The starting design was a 77-residue minibinder that lay with two helices against shikimate kinase from Flavobacteriaceae.

Target sequence: MKIFLNGYMGSGKSLIGKMLSDSMGYPYVDMDDQIEIMEGTSIHEIFQKKGELYFRKLENDVLKDILASNSDMIISLGGGTPCYGNNFELIKADPENITVYLKASVEQLTQRLFLEKVHRPVISHLDTKEQLEEFIRKHLFERAYYYNQSKIIVDVDHATPTMILEKIKAKLD

Starting binder sequence: LSKEQKERIAKEVEVALRAAEAVKAELRKIAGMLDAAEPYAEDQGDWDRIYKEHAGIVLDVTLLESALERLIRKLRS

The predicted pose of the binder on its target:
Amino acid sequence: MKIFLNGYMGSGKSLIGKMLSDSMGYPYVDMDDQIEIMEGTSIHEIFQKKGELYFRKLENDVLKDILASNSDMIISLGGGTPCYGNNFELIKADPENITVYLKASVEQLTQRLFLEKVHRPVISHLDTKEQLEEFIRKHLFERAYYYNQSKIIVDVDHATPTMILEKIKAKLD
Amino acid sequence: LSKEQKERIAKEVEVALRAAEAVKAELRKIAGMLDAAEPYAEDQGDWDRIYKEHAGIVLDVTLLESALERLIRKLRS
């Protein structure tokens, strides 16, 4: 069984993914980290030097390698991964693949990402919380169409990581 | 197991984790070599098969690292 964590940047996919990995005894894989290994450089540099189309092909290839594995896994998707190409269709084609959307509000995402924006090229140029909030609202609106197709949807606002983990596990039964 | 025994085992698992990280570093270098060789491939199908084999090994090492990290956390919980 493969569990794919879905959601906007700052939704807690890495933390929840590692907790779910510990609870279920499945290894954890971050797709962005895997892409960086395969390319030998950061995603930021891939975008700057080789462009988005190159990155989206590499992303699709890495996803196919994950899907071809017989191992049980917890996979954290990149924020854009389900939104491009046939990626989400490939994941959903196998009913044993479980997609989980960690749904955070625009307000909570804005608060978290404002503290971290210097490390995230997509948003690093946005100087005020108001600019960041408007960007997130618009960008999430475009992506939510894909995220909401997930098999499991969990609201992460005002929930502890332990509560989120329990909600996910209850819906896997 | 006692707390002291668990910590001794965790330290040895850390040695195994560092070895897996070193293997991953070499696999990253190999990824660069495969990338550089692609324009000169006389048989693209052969290059594609080698690339996919390497990609599978990279994933296996990633899964190994995750399992070793989880074991360390369990021993120290």
């Amino acid at each position: 069984m493969k569990i794919f964590l879905n959601g906007y940047m700052g939704s807690g996919k890495s933390l929840i993914g590692k907790m779910l990995s510990d609870s279920m005894g499945y290894p954890y894989v971050d797709m962005d980290d895997q892409i960086e290994i395969m390319e030998g450089t950061s995603i930021h540099e891939i975008f700057q030097k080789k462009g988005e189309l190159y990155f989206r092909k590499l992303e699709n290839d890495v996803l196919k390698d994950i899907l071809a594995s017989n191992s049980d896994m917890i996979i954290s998707l990149g924020g854009g991964t389900p939104c491009y190409g046939n990626n989400f269709e490939l994941i959903k084609a196998d009913p044993e693949n479980i997609t989980v959307y960690l749904k955070a509000s625009v307000e909570q995402l804005t608060q978290r990402l404002f503290l971290e924006k210097v490390h995230r090229p997509v948003i690093s140029h946005l100087d005020t919380k108001e600019q960041l909030e408007e960007f997130i609202r618009k960008h999430l609106f475009e992506r939510a169409y894909y995220y909401n197709q997930s098999k499991i949807i969990v609201d992460v606002d005002h929930a502890t990581p332990t509560m989120i983990l329990e909600k996910i596990k209850a819906k896997l039964d | 197991l006692s707390k002291e025994q668990k910590e001794r085992i965790a330290k040895e698992v850390e040695v195994a984790l560092r070895a897996a990280e070193a293997v991953k570093a070499e696999l990253r270098k190999i990824a660069g070599m495969l990338d550089a060789a692609e324009p000169y491939a006389e048989d693209q199908g052969d290059w594609d098969r080698i690339y996919k084999e390497h990609a599978g090994i990279v994933l296996d090492v990633t899964l190994l690292e995750s399992a070793l990290e989880r074991l360390i956390r369990k021993l120290r919980s």

The binder's second helix supplied most of the interface. Its Tyr51, His54, Ala55 and Val58 gathered around target Met38, its Leu59, Thr62, Leu63 and Ser66 covered target Pro27 to Val29, and its Arg70 and Arg73 reached target Asp22. From the first helix, Lys24, Arg28 and Ala31 met target Ile37, Gly40 and Met38, while Asp35 sat near target Glu39 and Lys50. All structures and outcomes here were computed, so experiments might show different effects on binding.

In round 1, Val58→Phe + Leu59→His was strongly disfavored by the calculation. Val58 had rested on target Ile37 and Met38, and Leu59 on target Val29 and Ile66, but the variant could not be placed reliably. A bulky ring and a polar side chain may fit these nonpolar surfaces poorly, though neither change was tested alone.

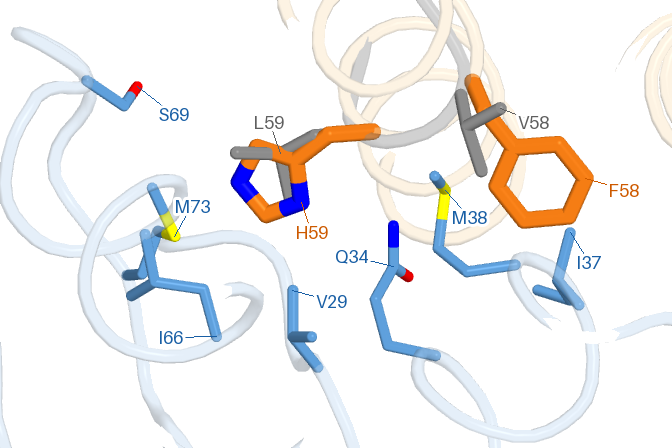
Val58→Phe + Leu59→His, laid onto the earlier pose near target Val29, Ile37, Met38 and Ile66, with old side chains gray, new ones orange and target residues blue. Dashes in these pictures mark polar contacts in a single prediction; the text counts only contacts that most of the models share.

Round 2, Lys24→Arg + Leu59→Glu, was predicted to weaken binding greatly. Lys24 had touched target Ile37, and no dependable pose emerged for the variant. Arginine kept the charge, so the likelier cost was putting a carboxylate against target Val29 and Ile66.

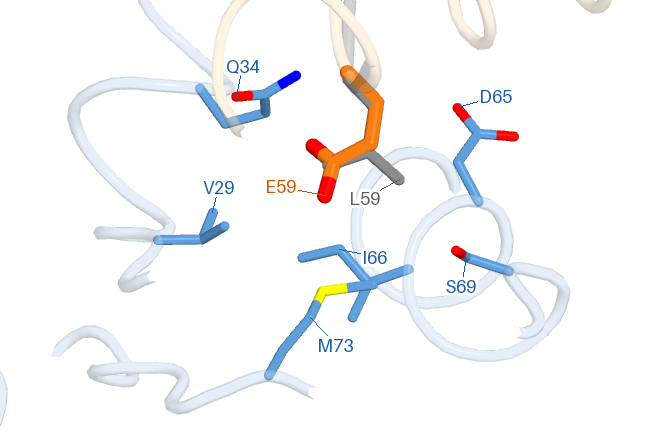
Leu59→Glu, overlaid on the earlier pose beside target Val29, Gln34 and Ile66.

Arg28→Asn + Arg70→Thr gave a large predicted loss in round 3. Arg28 had reached target Gly40, and Arg70 target Asp22 and Gly25. Shortening both removed reach and positive charge, but the variant's placement was too uncertain to show what mattered.

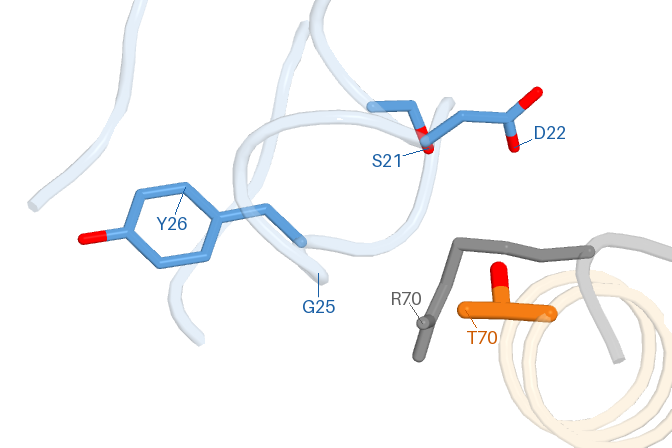
Arg70→Thr, with target Ser21, Asp22, Gly25 and Tyr26.

Round 4, Arg28→Lys + Tyr51→Ser, left predicted binding about the same, and the start remained the running best. Position 28 moved from target Gly40 to Ile37, Ser51 had no lasting contact, and binder Ala31 also left target Met38. The tyrosine's packing on Met38 seemed dispensable in this setting.

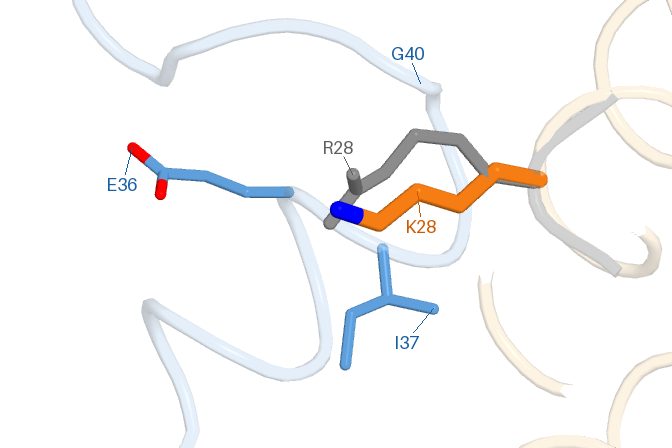
Arg28→Lys, with target Glu36, Ile37 and Gly40.

With Ala31→Glu in round 5, the design was far less likely to bind, by the model. Alanine's methyl group had sat against target Met38, and the variant found no trustworthy pose. Glutamate was probably too large for the space, and target Glu39 may have repelled it.

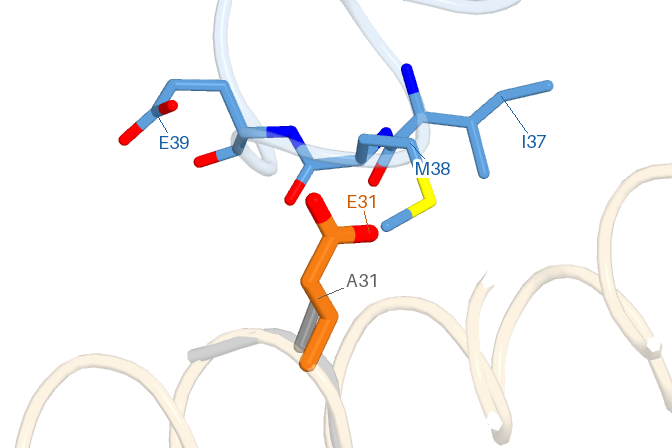
Ala31→Glu, laid onto the earlier pose near target Ile37, Met38 and Glu39.

In round 6, Ala67→Asn + Arg70→Asn was favored by the calculation and became the running best. Ala67 had lacked a steady partner, whereas Asn67 leaned on target Pro27. Asn70 exchanged the arginine's packing on target Asp22 and Gly25 for a hydrogen bond to target Ser21. Short amides can both pack and hydrogen-bond at close range, and either change could have supplied the gain.

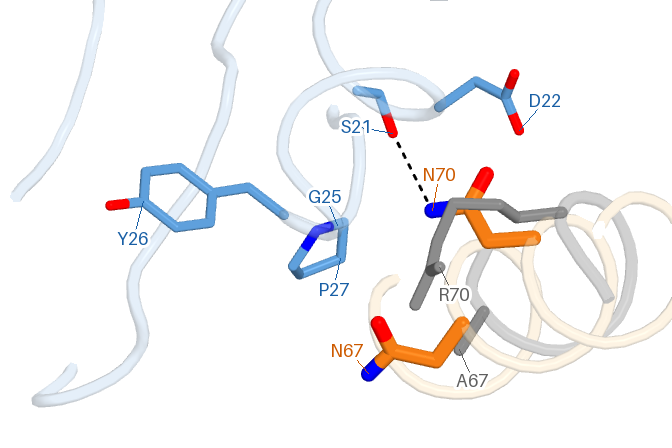
Ala67→Asn + Arg70→Asn, with target Ser21, Asp22, Gly25 and Pro27.

Arg73→Lys, in round 7, made little predicted difference and was not kept. Lysine still touched target Asp22 but lost the salt bridge, while binder Asn70 gained a hydrogen bond to the backbone of target Ser21. Either the bridge contributed little or the new bond offset it.

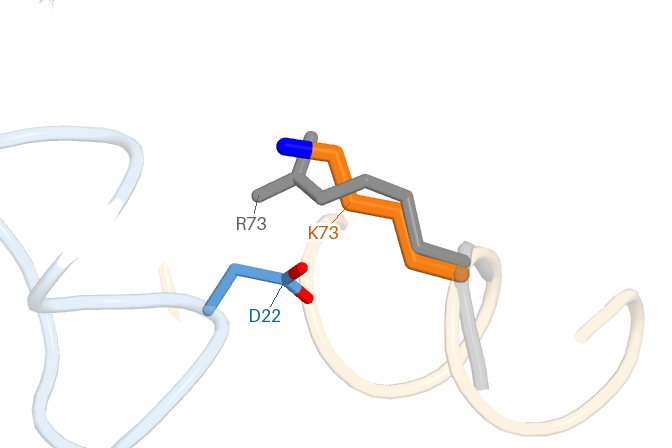
Arg73→Lys, beside target Asp22.

Round 8, Thr62→Leu, brought a large predicted gain and was carried forward. Leucine gave up threonine's hydrogen bond to target Gln34, kept the packing on Val29 and Gln34, and extended to Ile37. Nearby, binder Leu59 shifted from target Ile66 to Gln34, and binder Leu63 added target Val29. On the first helix, Ala31 moved from target Met38 to Glu39, and Asp35 no longer crowded that glutamate. Filling a mostly nonpolar patch apparently outweighed the lost hydrogen bond.

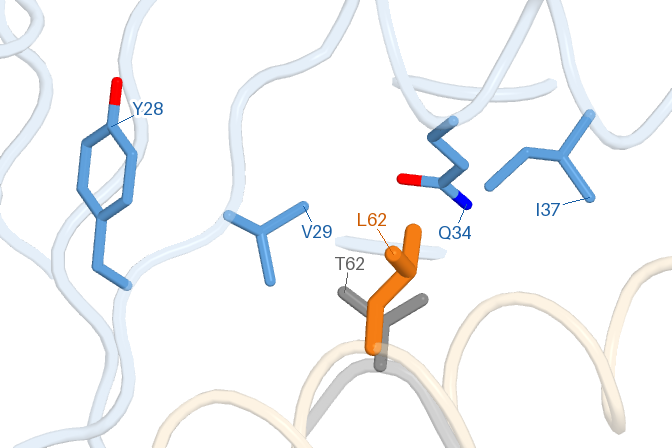
Thr62→Leu, among target Tyr28, Val29, Gln34 and Ile37.

The calculation strongly disfavored Lys24→Arg + Glu42→Arg in round 9. Position 24 stayed on target Ile37, and position 42, in the binder's loop, had no steady contact before or after. Binder His54 lost target Met38, while Leu59 regained target Ile66. These small shifts did not explain so large a loss.

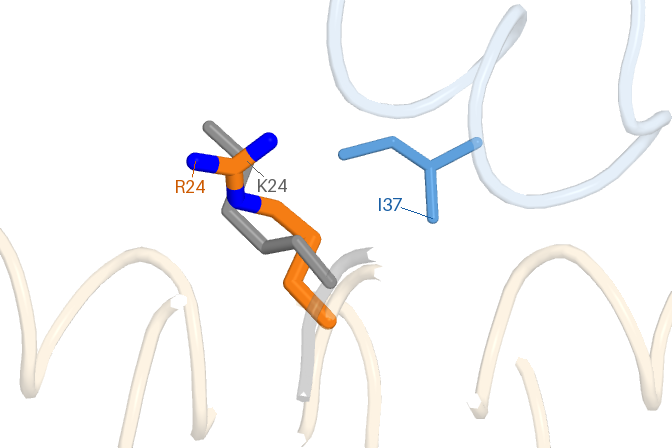
Lys24→Arg, beside target Ile37.

Round 10, Lys24→Met + Tyr51→Met, was predicted to weaken binding sharply. Met24 still met target Ile37. In the running best, Tyr51 lay on target Met38 and hydrogen-bonded to Glu39, and Met51 did neither. Binder His54 also left Met38, and Asp35 again approached target Glu39. Since serine had been tolerated at position 51, either the tyrosine mattered more once it had that hydrogen bond, or the cost came from introducing one of the methionines.

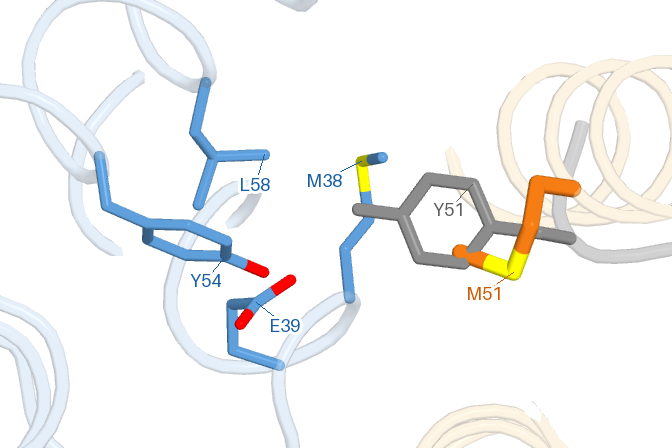
Tyr51→Met, with target Met38, Glu39, Tyr54 and Leu58.

Ala31→Val + Asn70→Glu produced a large predicted loss in round 11. Valine touched target Met38 as well as Glu39, while Glu70 gave up the hydrogen bond to target Ser21 and rested on Gly25. Binder Asp35 lost its salt bridge to target Lys50, Tyr51 its bond to target Glu39, and Asn67 its contact with target Pro27. Crowding at position 31 and negative charge near target Asp22 were both plausible causes.

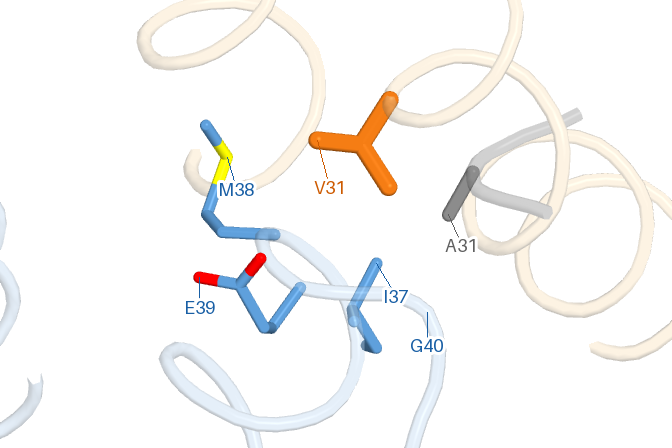
Ala31→Val, with target Ile37, Met38, Glu39 and Gly40.

In round 12, Leu63→Ser made the design less likely to bind, by the model. Leucine had spanned target Pro27, Val29 and Met73, whereas serine reached only Pro27. Among other shifts, binder Tyr51 and Asn67 lost their respective links to target Glu39 and Pro27. A small polar side chain probably left this hydrophobic patch poorly covered.

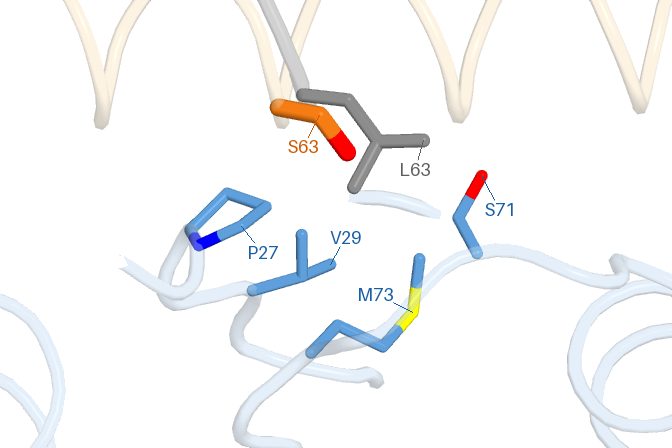
Leu63→Ser, with target Pro27, Val29, Ser71 and Met73.

Round 13, Ala31→Gly + Asp35→Val, was predicted to strengthen binding and became the running best. Gly31 only grazed the target from Ile37 to Gly40. Val35 took over the packing on target Glu39, at the price of aspartate's salt bridge to Lys50, and binder Arg28 regained target Gly40. Removing a methyl group and an acid may have let the helix settle against this acidic spot, though the two effects were not separated.

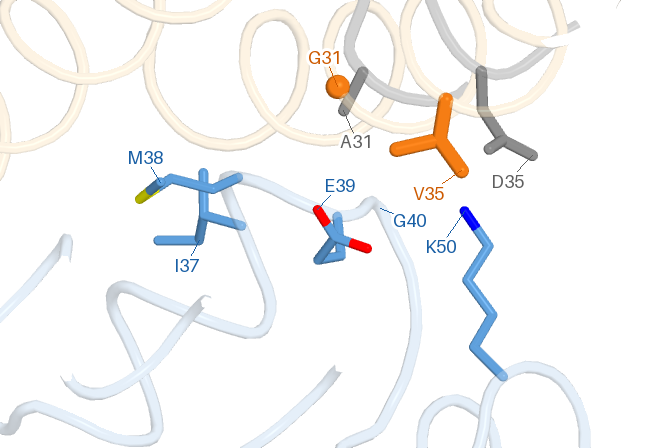
Ala31→Gly + Asp35→Val, with target Met38, Glu39, Gly40 and Lys50.

Arg28→Lys + Asn70→Arg was roughly neutral in the calculation in round 14 and was not kept. Lys28 held target Ile37 and Gly40 but lost Glu36 and Thr41. Arg70 replaced hydrogen bonds to target Ser21 and the Tyr26 backbone with one to the Gly25 backbone, and lay against Asp22 and Gly25. This hinted that Asn67 had contributed in round 6, although the paired changes left that unproven.

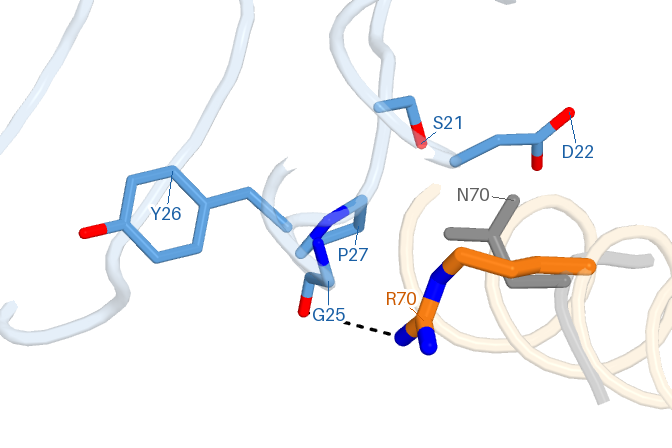
Asn70→Arg, with target Ser21, Asp22, Gly25 and Tyr26.

In round 15, Arg28→His + Gly31→Leu was heavily disfavored by the calculation. The binder shifted, leaving His28 on target Gly25 and Leu31 just brushing target Ser21 and Tyr28. Binder Lys24 lost target Ile37, and Val35 and Tyr51 lost their links to target Glu39. Leucine may not have fitted the original pose, though losing the arginine could also have contributed.

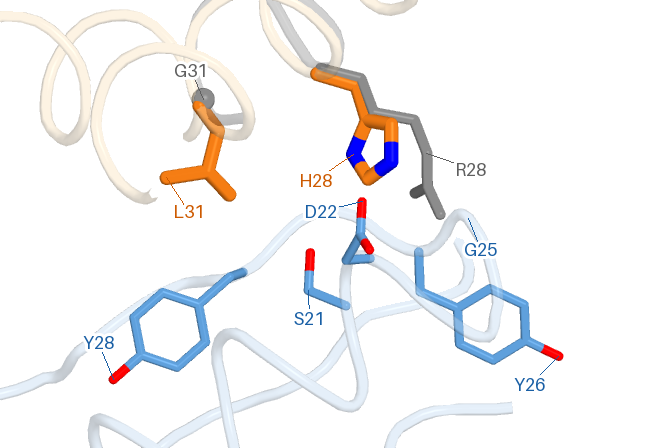
Arg28→His + Gly31→Leu, with the old binder laid onto the new pose near target Ser21, Gly25 and Tyr28.

The best design overall came from round 13 and carried Ala31→Gly + Asp35→Val + Thr62→Leu + Ala67→Asn + Arg70→Asn. Its interface was modelled with confidence, and it showed a large predicted gain over the start.

Final binder sequence: LSKEQKERIAKEVEVALRAAEAVKAELRKIGGMLVAAEPYAEDQGDWDRIYKEHAGIVLDVLLLESNLENLIRKLRS

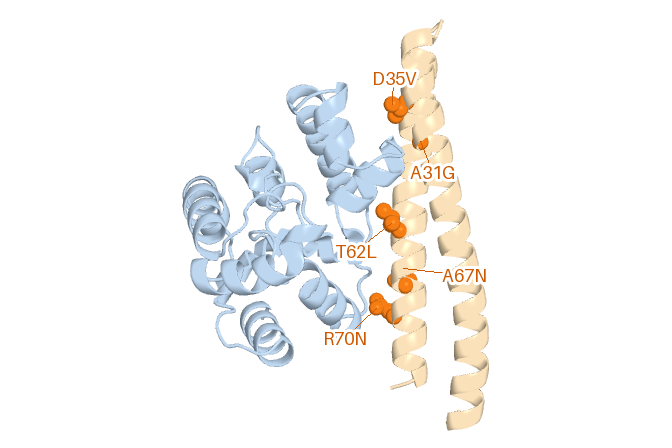
The whole final complex, with the target pale blue, the binder pale orange and side chains that differ from the start as orange spheres.

The predictions favored a hydrophobic core on the binder's second helix, with Val58, Leu59, Leu62 and Leu63 covering target Pro27, Val29, Gln34, Ile37, Met38 and Met73. Single changes supported leucine at 62 and 63 most directly. Tyr51, His54 and Ala55 enclosed target Met38, while polar Ser66, Asn67, Asn70 and Arg73 suited the target stretch from Ser21 to Tyr28. Arginine at 70 and lysine at 73 were also tolerated.

On the first helix, the predictions favored a long basic residue at 28 and a very small one at 31, best as glycine paired with Val35. They argued clearly against glutamate at 31 and serine at 63. With less certainty, because the changes came in pairs, they also argued against other bulky residues at 31, replacing Lys24, an aromatic ring at 58, polar or charged residues at 59, and an acid at 70.